# A minibinder against the HscB J domain

The starting design is a 78-residue minibinder that lays two helices and its N-terminal loop against the J domain of the co-chaperone HscB homolog from Pasteurella multocida. All structures and outcomes here are computed predictions, not laboratory measurements.

Target sequence: NPFNIFDLPVDFHVDQATLSARYLALQKSLHPDNFTTHSAQEQRLAMQRSAEVNDALQILKDPILRAETIIAI

Starting binder: SDNEVIPGETEAEKRERHLATARRLIGLLRIRMAELSAAIAAAGGNAGSPKTKHDVSVIRVFEDILAELQAREARLLQ

Here is the predicted structure of the unmutated complex.
């Protein structure tokens, strides 16, 4: 659920400034520089999570994808 | 999604794809809203229950989406 990824309420209206700020904070925390001393598996999981955050952003930026997501919940 | 780029797609084909998407989602919404309305009606006088309050809140979100999709359909048909 992309709303859960950004800790946003499920609503058709999404404050774009809040979404952008939460996206940037998540990607900062998932940046590879934070994982240089971690295992190879942990580095791969961080990269996978970053890709999931990107996908969630694209869903919430698009009113049609956002609507589809809400309807399916 | 409507943001998808399809190579070789004409503007007329793109418009038809966007219309089909809007109409499909309008149809799904109407089905889901009818189910929620029936559940609320079946609850009768228990309108204050957490489940009924939740169902009412979901219908309100669905009404916002329906209005947007209907406006989009109208613009695509102009």
């Amino acid at each position: 659920n992309p709303f859960n990824i950004f800790d946003l309420p499920v609503d058709f209206h999404v404050d774009q400034a809040t979404l952008s700020a939460r996206y940037l904070a998540l990607q900062k925390s998932l940046h590879p520089d934070n994982f240089t001393t971690h295992s190879a598996q942990e580095q791969r999981l961080a990269m996978q999570r970053s890709a999931e955050v990107n996908d969630a952003l694209q869903i919430l930026k698009d009113p049609i994808l956002r609507a589809e997501t809400i309807i399916a919940i | 999604s409507d943001n998808e780029v399809i190579p070789g797609e004409t503007e007329a084909e793109k418009r038809e794809r966007h219309l089909a998407t809007a109409r499909r989602l309008i149809g799904l919404l109407r089905i889901r809203m009818a189910e929620l309305s029936a559940a609320i009606a079946a609850a009768g006088g228990n309108a204050g229950s957490p489940k009924t309050k939740h169902d009412v809140s979901v219908i309100r979100v669905f009404e916002d989406i329906l209005a947007e999709l209907q406006a989009r359909e109208a613009r695509l048909l102009q």

The binder's first helix faces target Glu68 and Ile71. Its second covers target Phe12, Ile64, Ala67, Ile70 and Ile71, while the loop lies by target Asp62, Ile64 and Leu65. Both chains have a Glu68. Every change is made in the binder, and each variant is compared with the baseline, the best design so far.

## The two helices over the hydrophobic patch

Binder Leu25 rests against target Glu68 and Ile71, and binder Glu68 against target Phe12. Would you expect Leu25Pro + Glu68Ala to destabilise the complex?

Yes, it is predicted to be greatly destabilised. Pro25 only grazes the target, while Ala68 still meets Phe12. Proline probably disrupts the first helix, though the two changes cannot be judged separately.

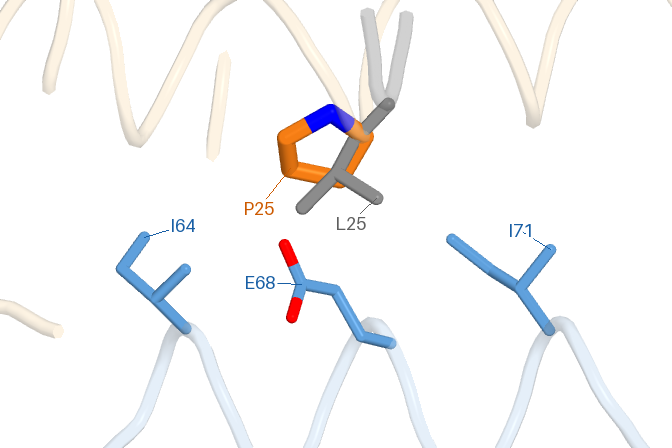
Leu25Pro, with the old side chain in gray, the new in orange, and target Ile64, Glu68 and Ile71 in blue. Here and below, any dashes link polar atoms that lie close in one sampled model; a bond that most other predictions lack is treated as absent in the text.

Say we make Glu68Leu alone, replacing the binder glutamate that lies on target Phe12. Gain, loss, or no real change in binding?

A predicted loss. Leucine keeps the Phe12 contact, and binder Arg32 settles against target Ile71, so the contacts do not explain the drop.

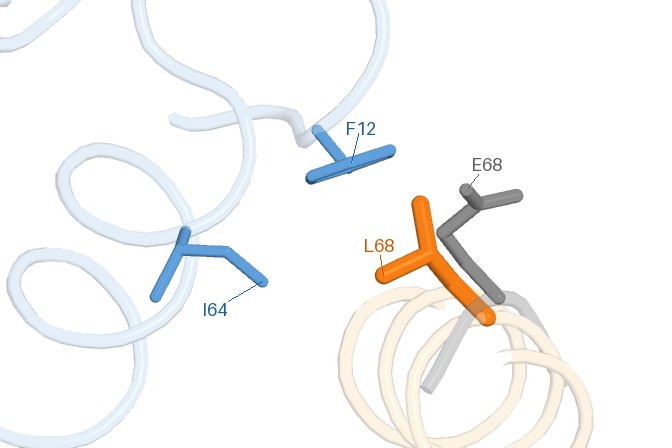
Binder Glu68Leu beside target Phe12 and Ile64.

Binder Leu28 only brushes target Ile71. Would the Leu28Phe variant outcompete the baseline?

No, it is predicted to lose. The ring makes fuller contact with Ile71, but its bulk may carry a cost that the contacts do not reveal.

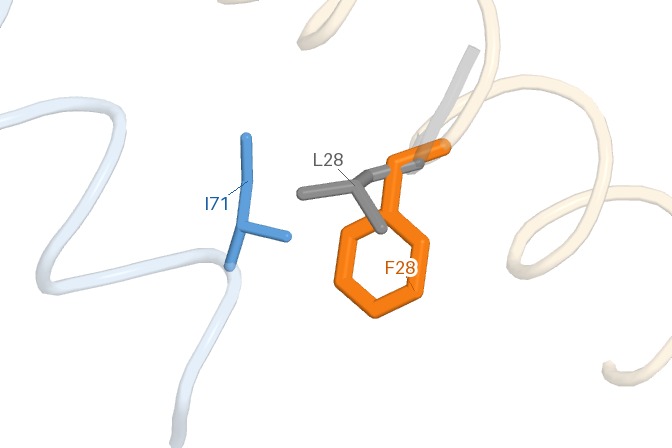
Leu28Phe beside target Ile71.

Binder Arg24 forms a salt bridge with target Glu68, and binder Arg32 hydrogen-bonds to the backbone of target Ile71. How would you characterise binding after Arg24Tyr + Arg32Pro?

Severely impaired, in the prediction. Neither new residue holds a contact, although binder Asp64 now meets target Phe12. Losing two polar links and placing proline in a helix could both contribute.

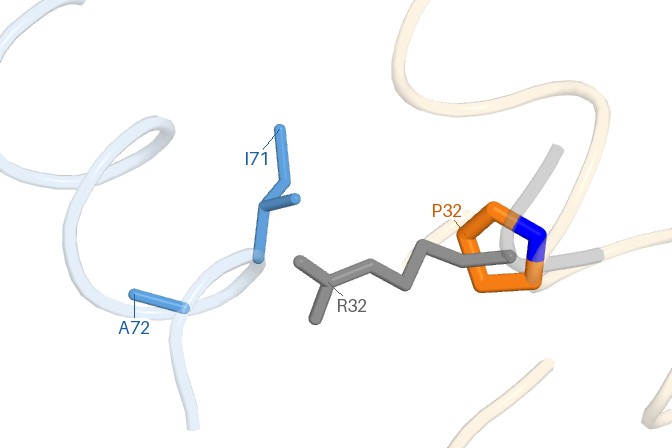
Arg32Pro near target Ile71 and Ala72.

Would you expect Arg32Ile alone, replacing the side chain that bonds to the backbone of target Ile71, to destabilise the complex?

Yes, the predicted destabilisation is large, and the binder can no longer be placed reliably. Isoleucine's side chain cannot donate a hydrogen bond, which suggests that this link helps anchor the first helix.

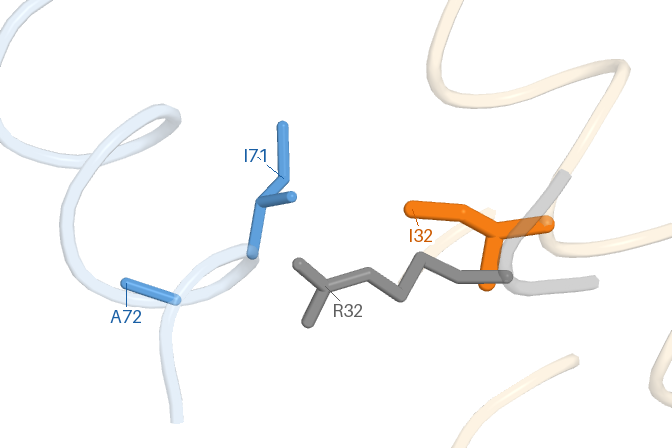
Arg32Ile near target Ile71 and Ala72.

## The target loop around Val10

Binder Leu29 lies against target Ile71, while binder Ser57 has no lasting contact. Say we engineer in Leu29Thr + Ser57Tyr. Gain, loss, or no real change?

A predicted gain, and this variant becomes the baseline. Thr29 only skims Ile71, but Tyr57 hydrogen-bonds to the backbone of target Val10. Binder Val61 and Asp64 now meet target Asp11 and Phe12 respectively, while binder Asp2 eases off target Ile64. Tyrosine's longer reach plausibly secures the target loop, though neither change is tested alone.

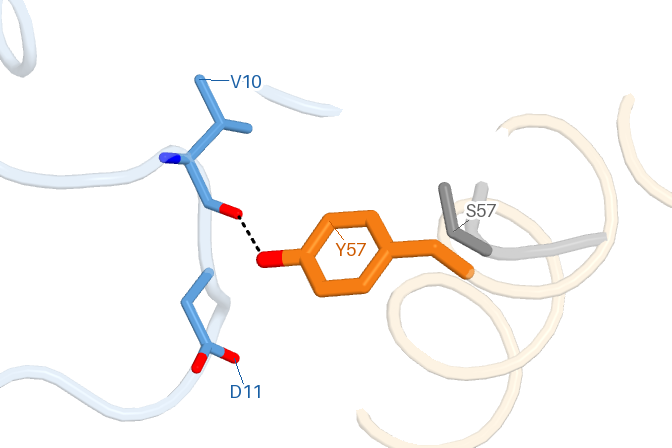
Ser57Tyr beside target Val10 and Asp11.

Binder Val58 makes no steady contact with the target. Would the Val58Met variant outcompete the baseline?

Yes, it is predicted to, and Met58 joins Thr29 and Tyr57 in the baseline. Methionine rests against target Val10, its long, flexible side chain apparently reaching a nonpolar surface that valine is too short to cover.

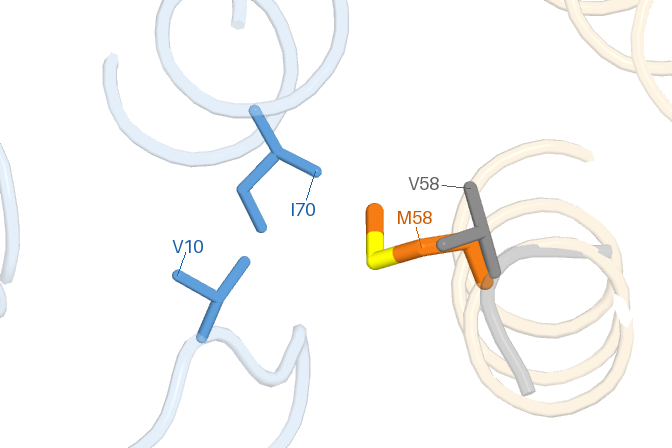
Val58Met with target Val10 and Ile70.

## The target helix from Ile64 to Ile71

Binder Arg24 pairs with target Glu68, and binder Leu25 covers target Glu68 and Ile71. How would you characterise binding after Arg24Tyr + Leu25Arg?

It is predicted to be impaired. Tyr24 loses touch, Arg25 takes over the salt bridge, and binder Arg32 gains a bond to the backbone of target Ile73. These polar links may not make up for leucine's lost cover of Ile71.

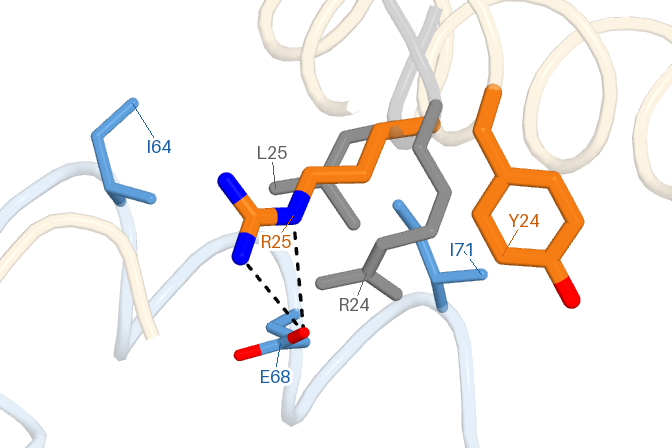
Arg24Tyr + Leu25Arg with target Ile64, Glu68 and Ile71.

Binder Leu25 and Arg32 both hold target Ile71, one by nonpolar contact and one by a hydrogen bond. Would you expect Leu25Asn + Arg32Phe to destabilise the complex?

Yes, severely so in the prediction, which finds no dependable binding position. A likely reason is that asparagine is too polar for the patch, while the phenylalanine ring cannot supply the hydrogen bond.

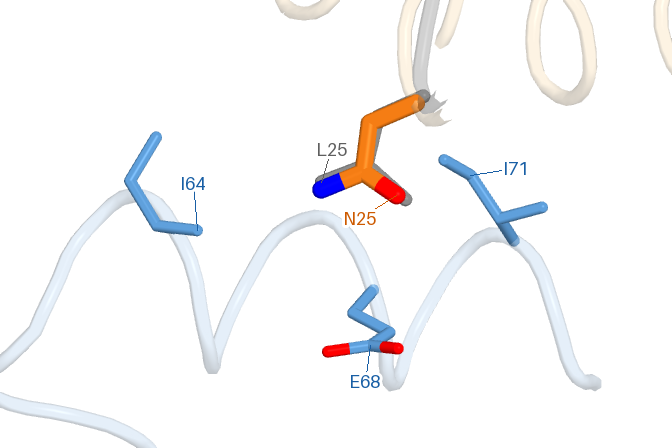
Leu25Asn, overlaid on the earlier design's pose, with target Ile64, Glu68 and Ile71.

Binder Asp2 grazes target Ile64, and binder Arg72 leans on it. Say we introduce Asp2Leu + Arg72Val. Gain, loss, or no real change?

No real change is predicted, so the baseline stays. Leu2 takes up Ile64 as Val72 largely lets go, and binder Ser1 engages target Asp62 and Leu65. The gains and losses may simply cancel.

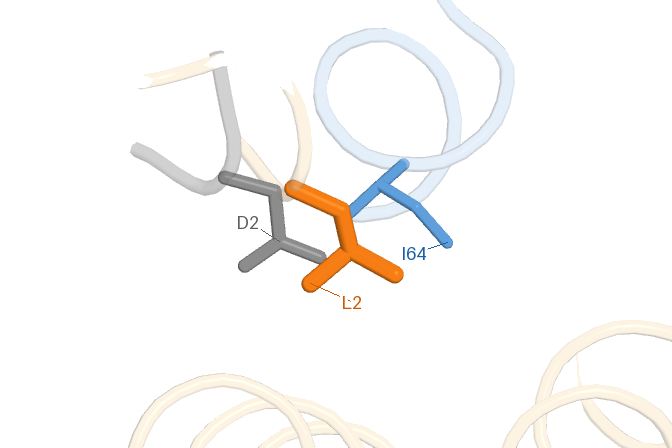
Asp2Leu beside target Ile64.

Binder Leu25 touches target Glu68 and Ile71, and binder Arg32 bonds to the latter's backbone. Would the Leu25Met + Arg32His variant outcompete the baseline?

Plausibly not; they are predicted to be evenly matched, and the baseline stays. Met25 keeps leucine's contacts and adds target Ile64 and Ala67. His32 lies against Ile71 and preserves the hydrogen bond. Each replacement seems to retain the chemistry its position needs.

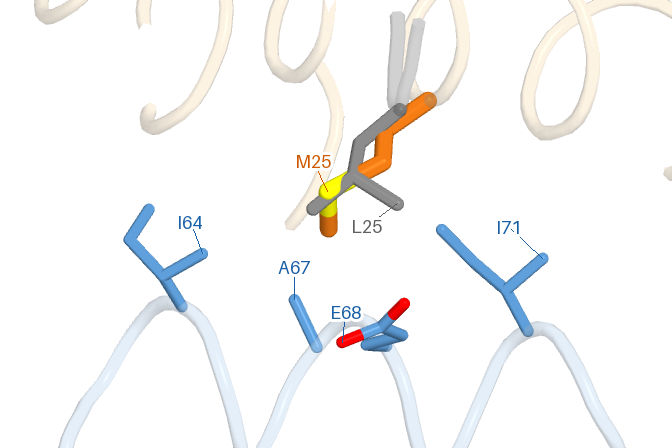
Leu25Met among target Ile64, Ala67, Glu68 and Ile71.

Binder Arg24 bridges to target Glu68, and binder Arg72 rests on target Ile64. How would you characterise binding after Arg24Lys + Arg72Tyr?

Essentially unchanged in the prediction, and neither change is kept. Tyr72 still covers Ile64, while Lys24 makes no lasting contact, hinting that the salt bridge is dispensable.

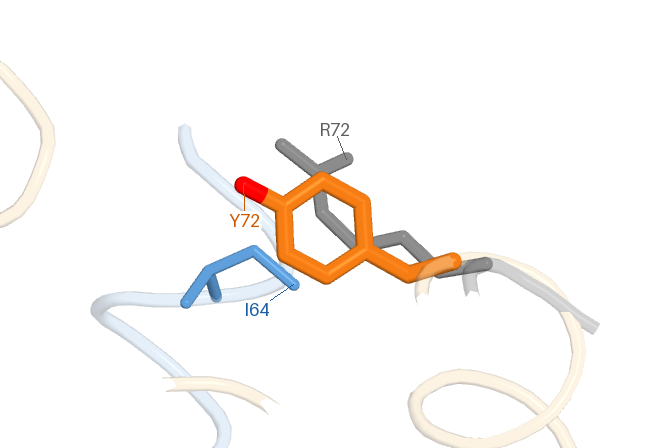
Arg72Tyr beside target Ile64.

Would you expect Leu28Glu, which puts a charge where the binder lightly touches target Ile71, to destabilise the complex?

No, predicted stability stays about the same, and the baseline keeps leucine. Glu28 also just brushes Ile71, so it probably sits far enough out for its charge to remain in water.

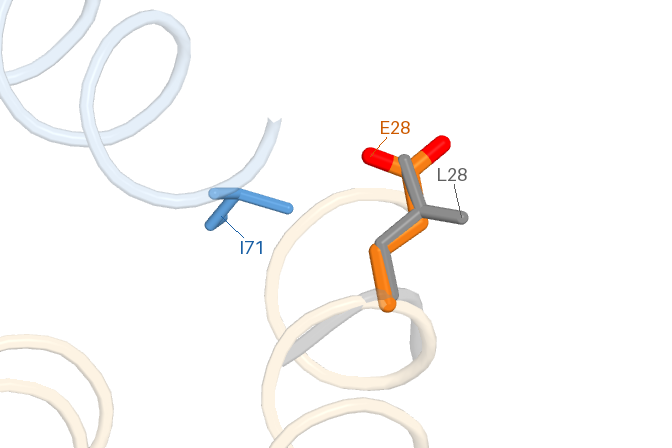
Leu28Glu beside target Ile71.

## The target loops and the neighbouring helix

Binder Leu25 sits on target Glu68 and Ile71, and binder Val61 on target Asp11 and Ile70. Say we make Leu25Arg + Val61Ile. Gain, loss, or no real change?

A large predicted loss. Arg25 forms a salt bridge with target Glu68 but gives up Ile71. Ile61 adds a contact with target Val10, while binder Met58 loses its own. Arginine again looks a poor substitute for leucine, and isoleucine may crowd out the methionine.

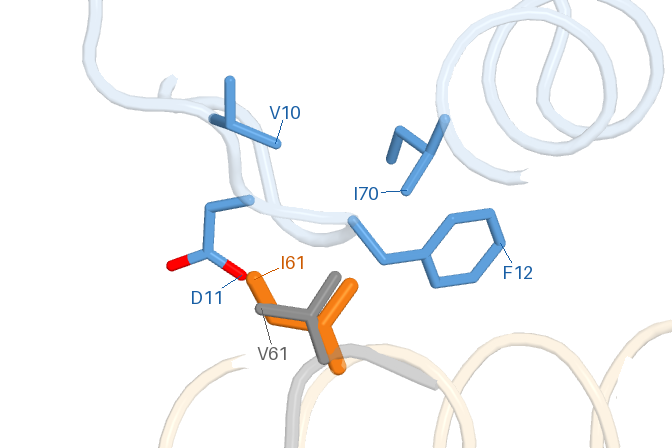
Val61Ile among target Val10, Asp11, Phe12 and Ile70.

Binder Asp64 touches target Phe12 near the like charge of target Asp11, and binder Arg72 meets target Ile64. Would the Asp64Asn + Arg72Pro variant outcompete the baseline?

No, it is predicted to lose by a wide margin. Both new residues disengage and binder Val61 leaves target Ile70, although binder Ser1, Asp2 and Leu25 gain contacts. Proline probably distorts the second helix, masking any benefit from removing the charge repulsion.

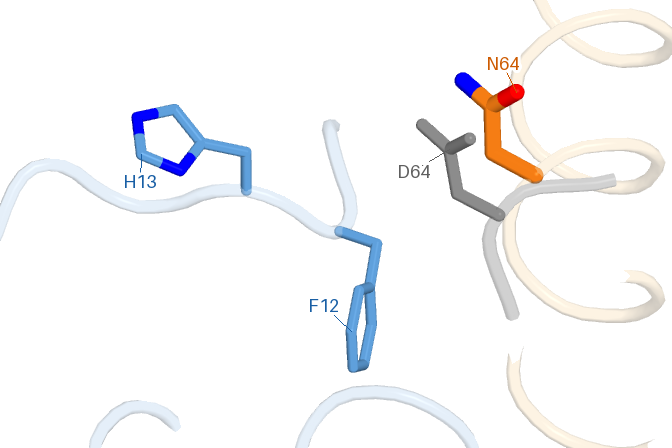
Asp64Asn near target Phe12 and His13.

Binder Asn3 hydrogen-bonds to target Asp62, and binder Tyr57 to the backbone of target Val10. How would you characterise binding after Asn3Glu + Tyr57Arg?

It is computed to be about unchanged, so the baseline stands. Arg57 keeps the backbone bond, suggesting that another long donor can serve. Glu3 brings a negative charge close to Asp62, perhaps tolerated because the loop is flexible, and binder Ser1 meets target Leu65.

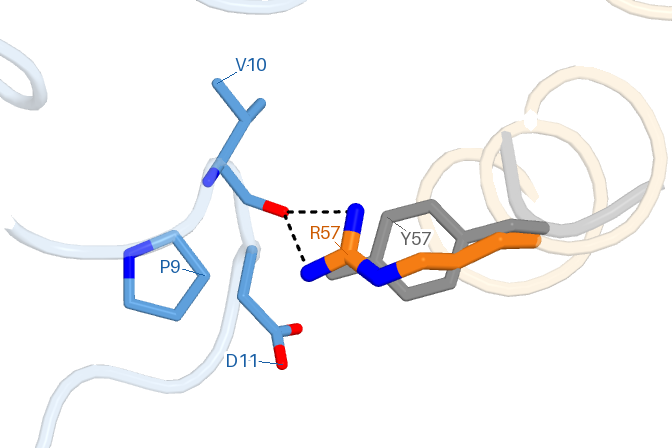
Tyr57Arg beside target Pro9, Val10 and Asp11.

## The acidic sites at target Glu68 and Asp62

Would you expect Arg24Lys alone, replacing the binder's salt-bridge partner for target Glu68, to destabilise the complex?

No, modelled stability is much the same, and the change is not kept. Lys24 fails to hold the bridge, while binder Ser1 touches target Leu65. Salt bridges compete with water, which may explain why this one adds little.

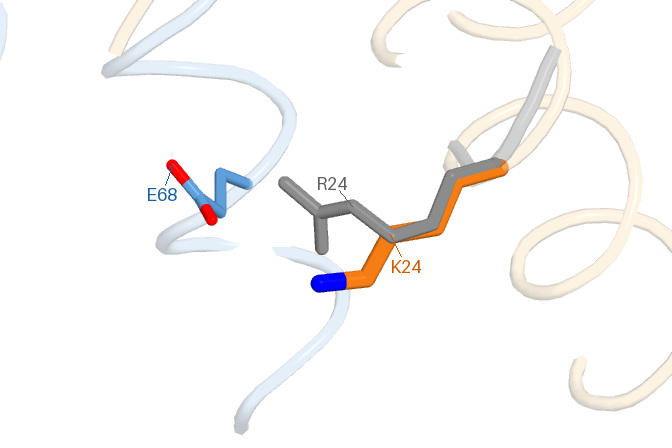
Arg24Lys near target Glu68.

Binder Asp2 skims target Ile64, and binder Asn3 bonds to target Asp62. Say we introduce Asp2Asn + Asn3Gly. Gain, loss, or no real change?

No real change is predicted, and the baseline stays. Asn2 sits more fully on Ile64, while Gly3 loses the hydrogen bond. Individual contacts from this loop seem to count for little.

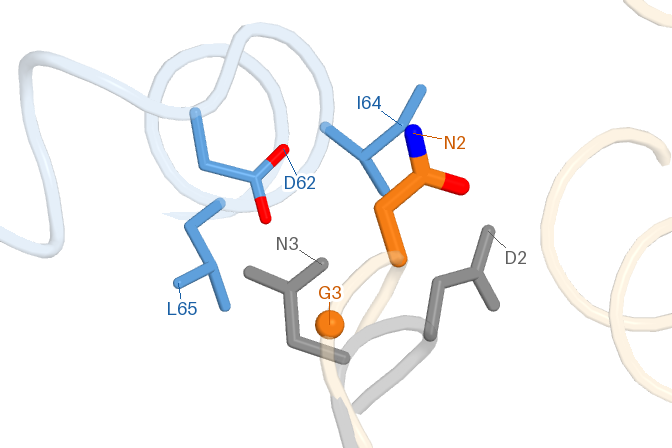
Asp2Asn + Asn3Gly with target Asp62, Ile64 and Leu65.

## The whole interface

The best design carries Leu29Thr + Ser57Tyr + Val58Met. It is predicted to bind far better than the start, with a confidently modelled interface.

Final binder: SDNEVIPGETEAEKRERHLATARRLIGLTRIRMAELSAAIAAAGGNAGSPKTKHDVYMIRVFEDILAELQAREARLLQ

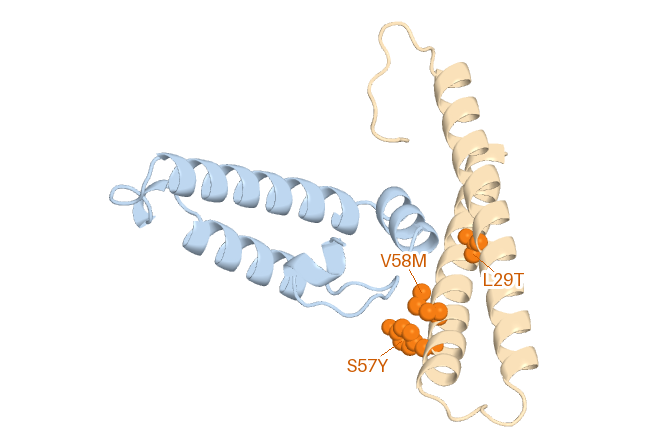
The final complex, with the target pale blue, the binder pale orange and side chains that differ from the start as orange spheres.

On the binder's first helix, the predictions favor two holds on target Ile71: a nonpolar leucine or methionine at position 25, and a hydrogen-bond donor such as arginine or histidine at 32. On the second, they favor reaching target Val10 with a long donor at 57, tyrosine or arginine, and methionine at 58.

Binder Val61, Phe62 and Ile65 form the nonpolar centre around target Ile70, although the last two are never varied. At binder position 68, glutamate fares better than leucine. Binder positions 2, 3, 24 and 72 accept some substitutions, and 28 accepts glutamate better than phenylalanine.

The predictions argue against proline in either helix, polar or charged residues at binder position 25, side chains at 32 that cannot donate a hydrogen bond, and possibly extra bulk at 61 beside Met58.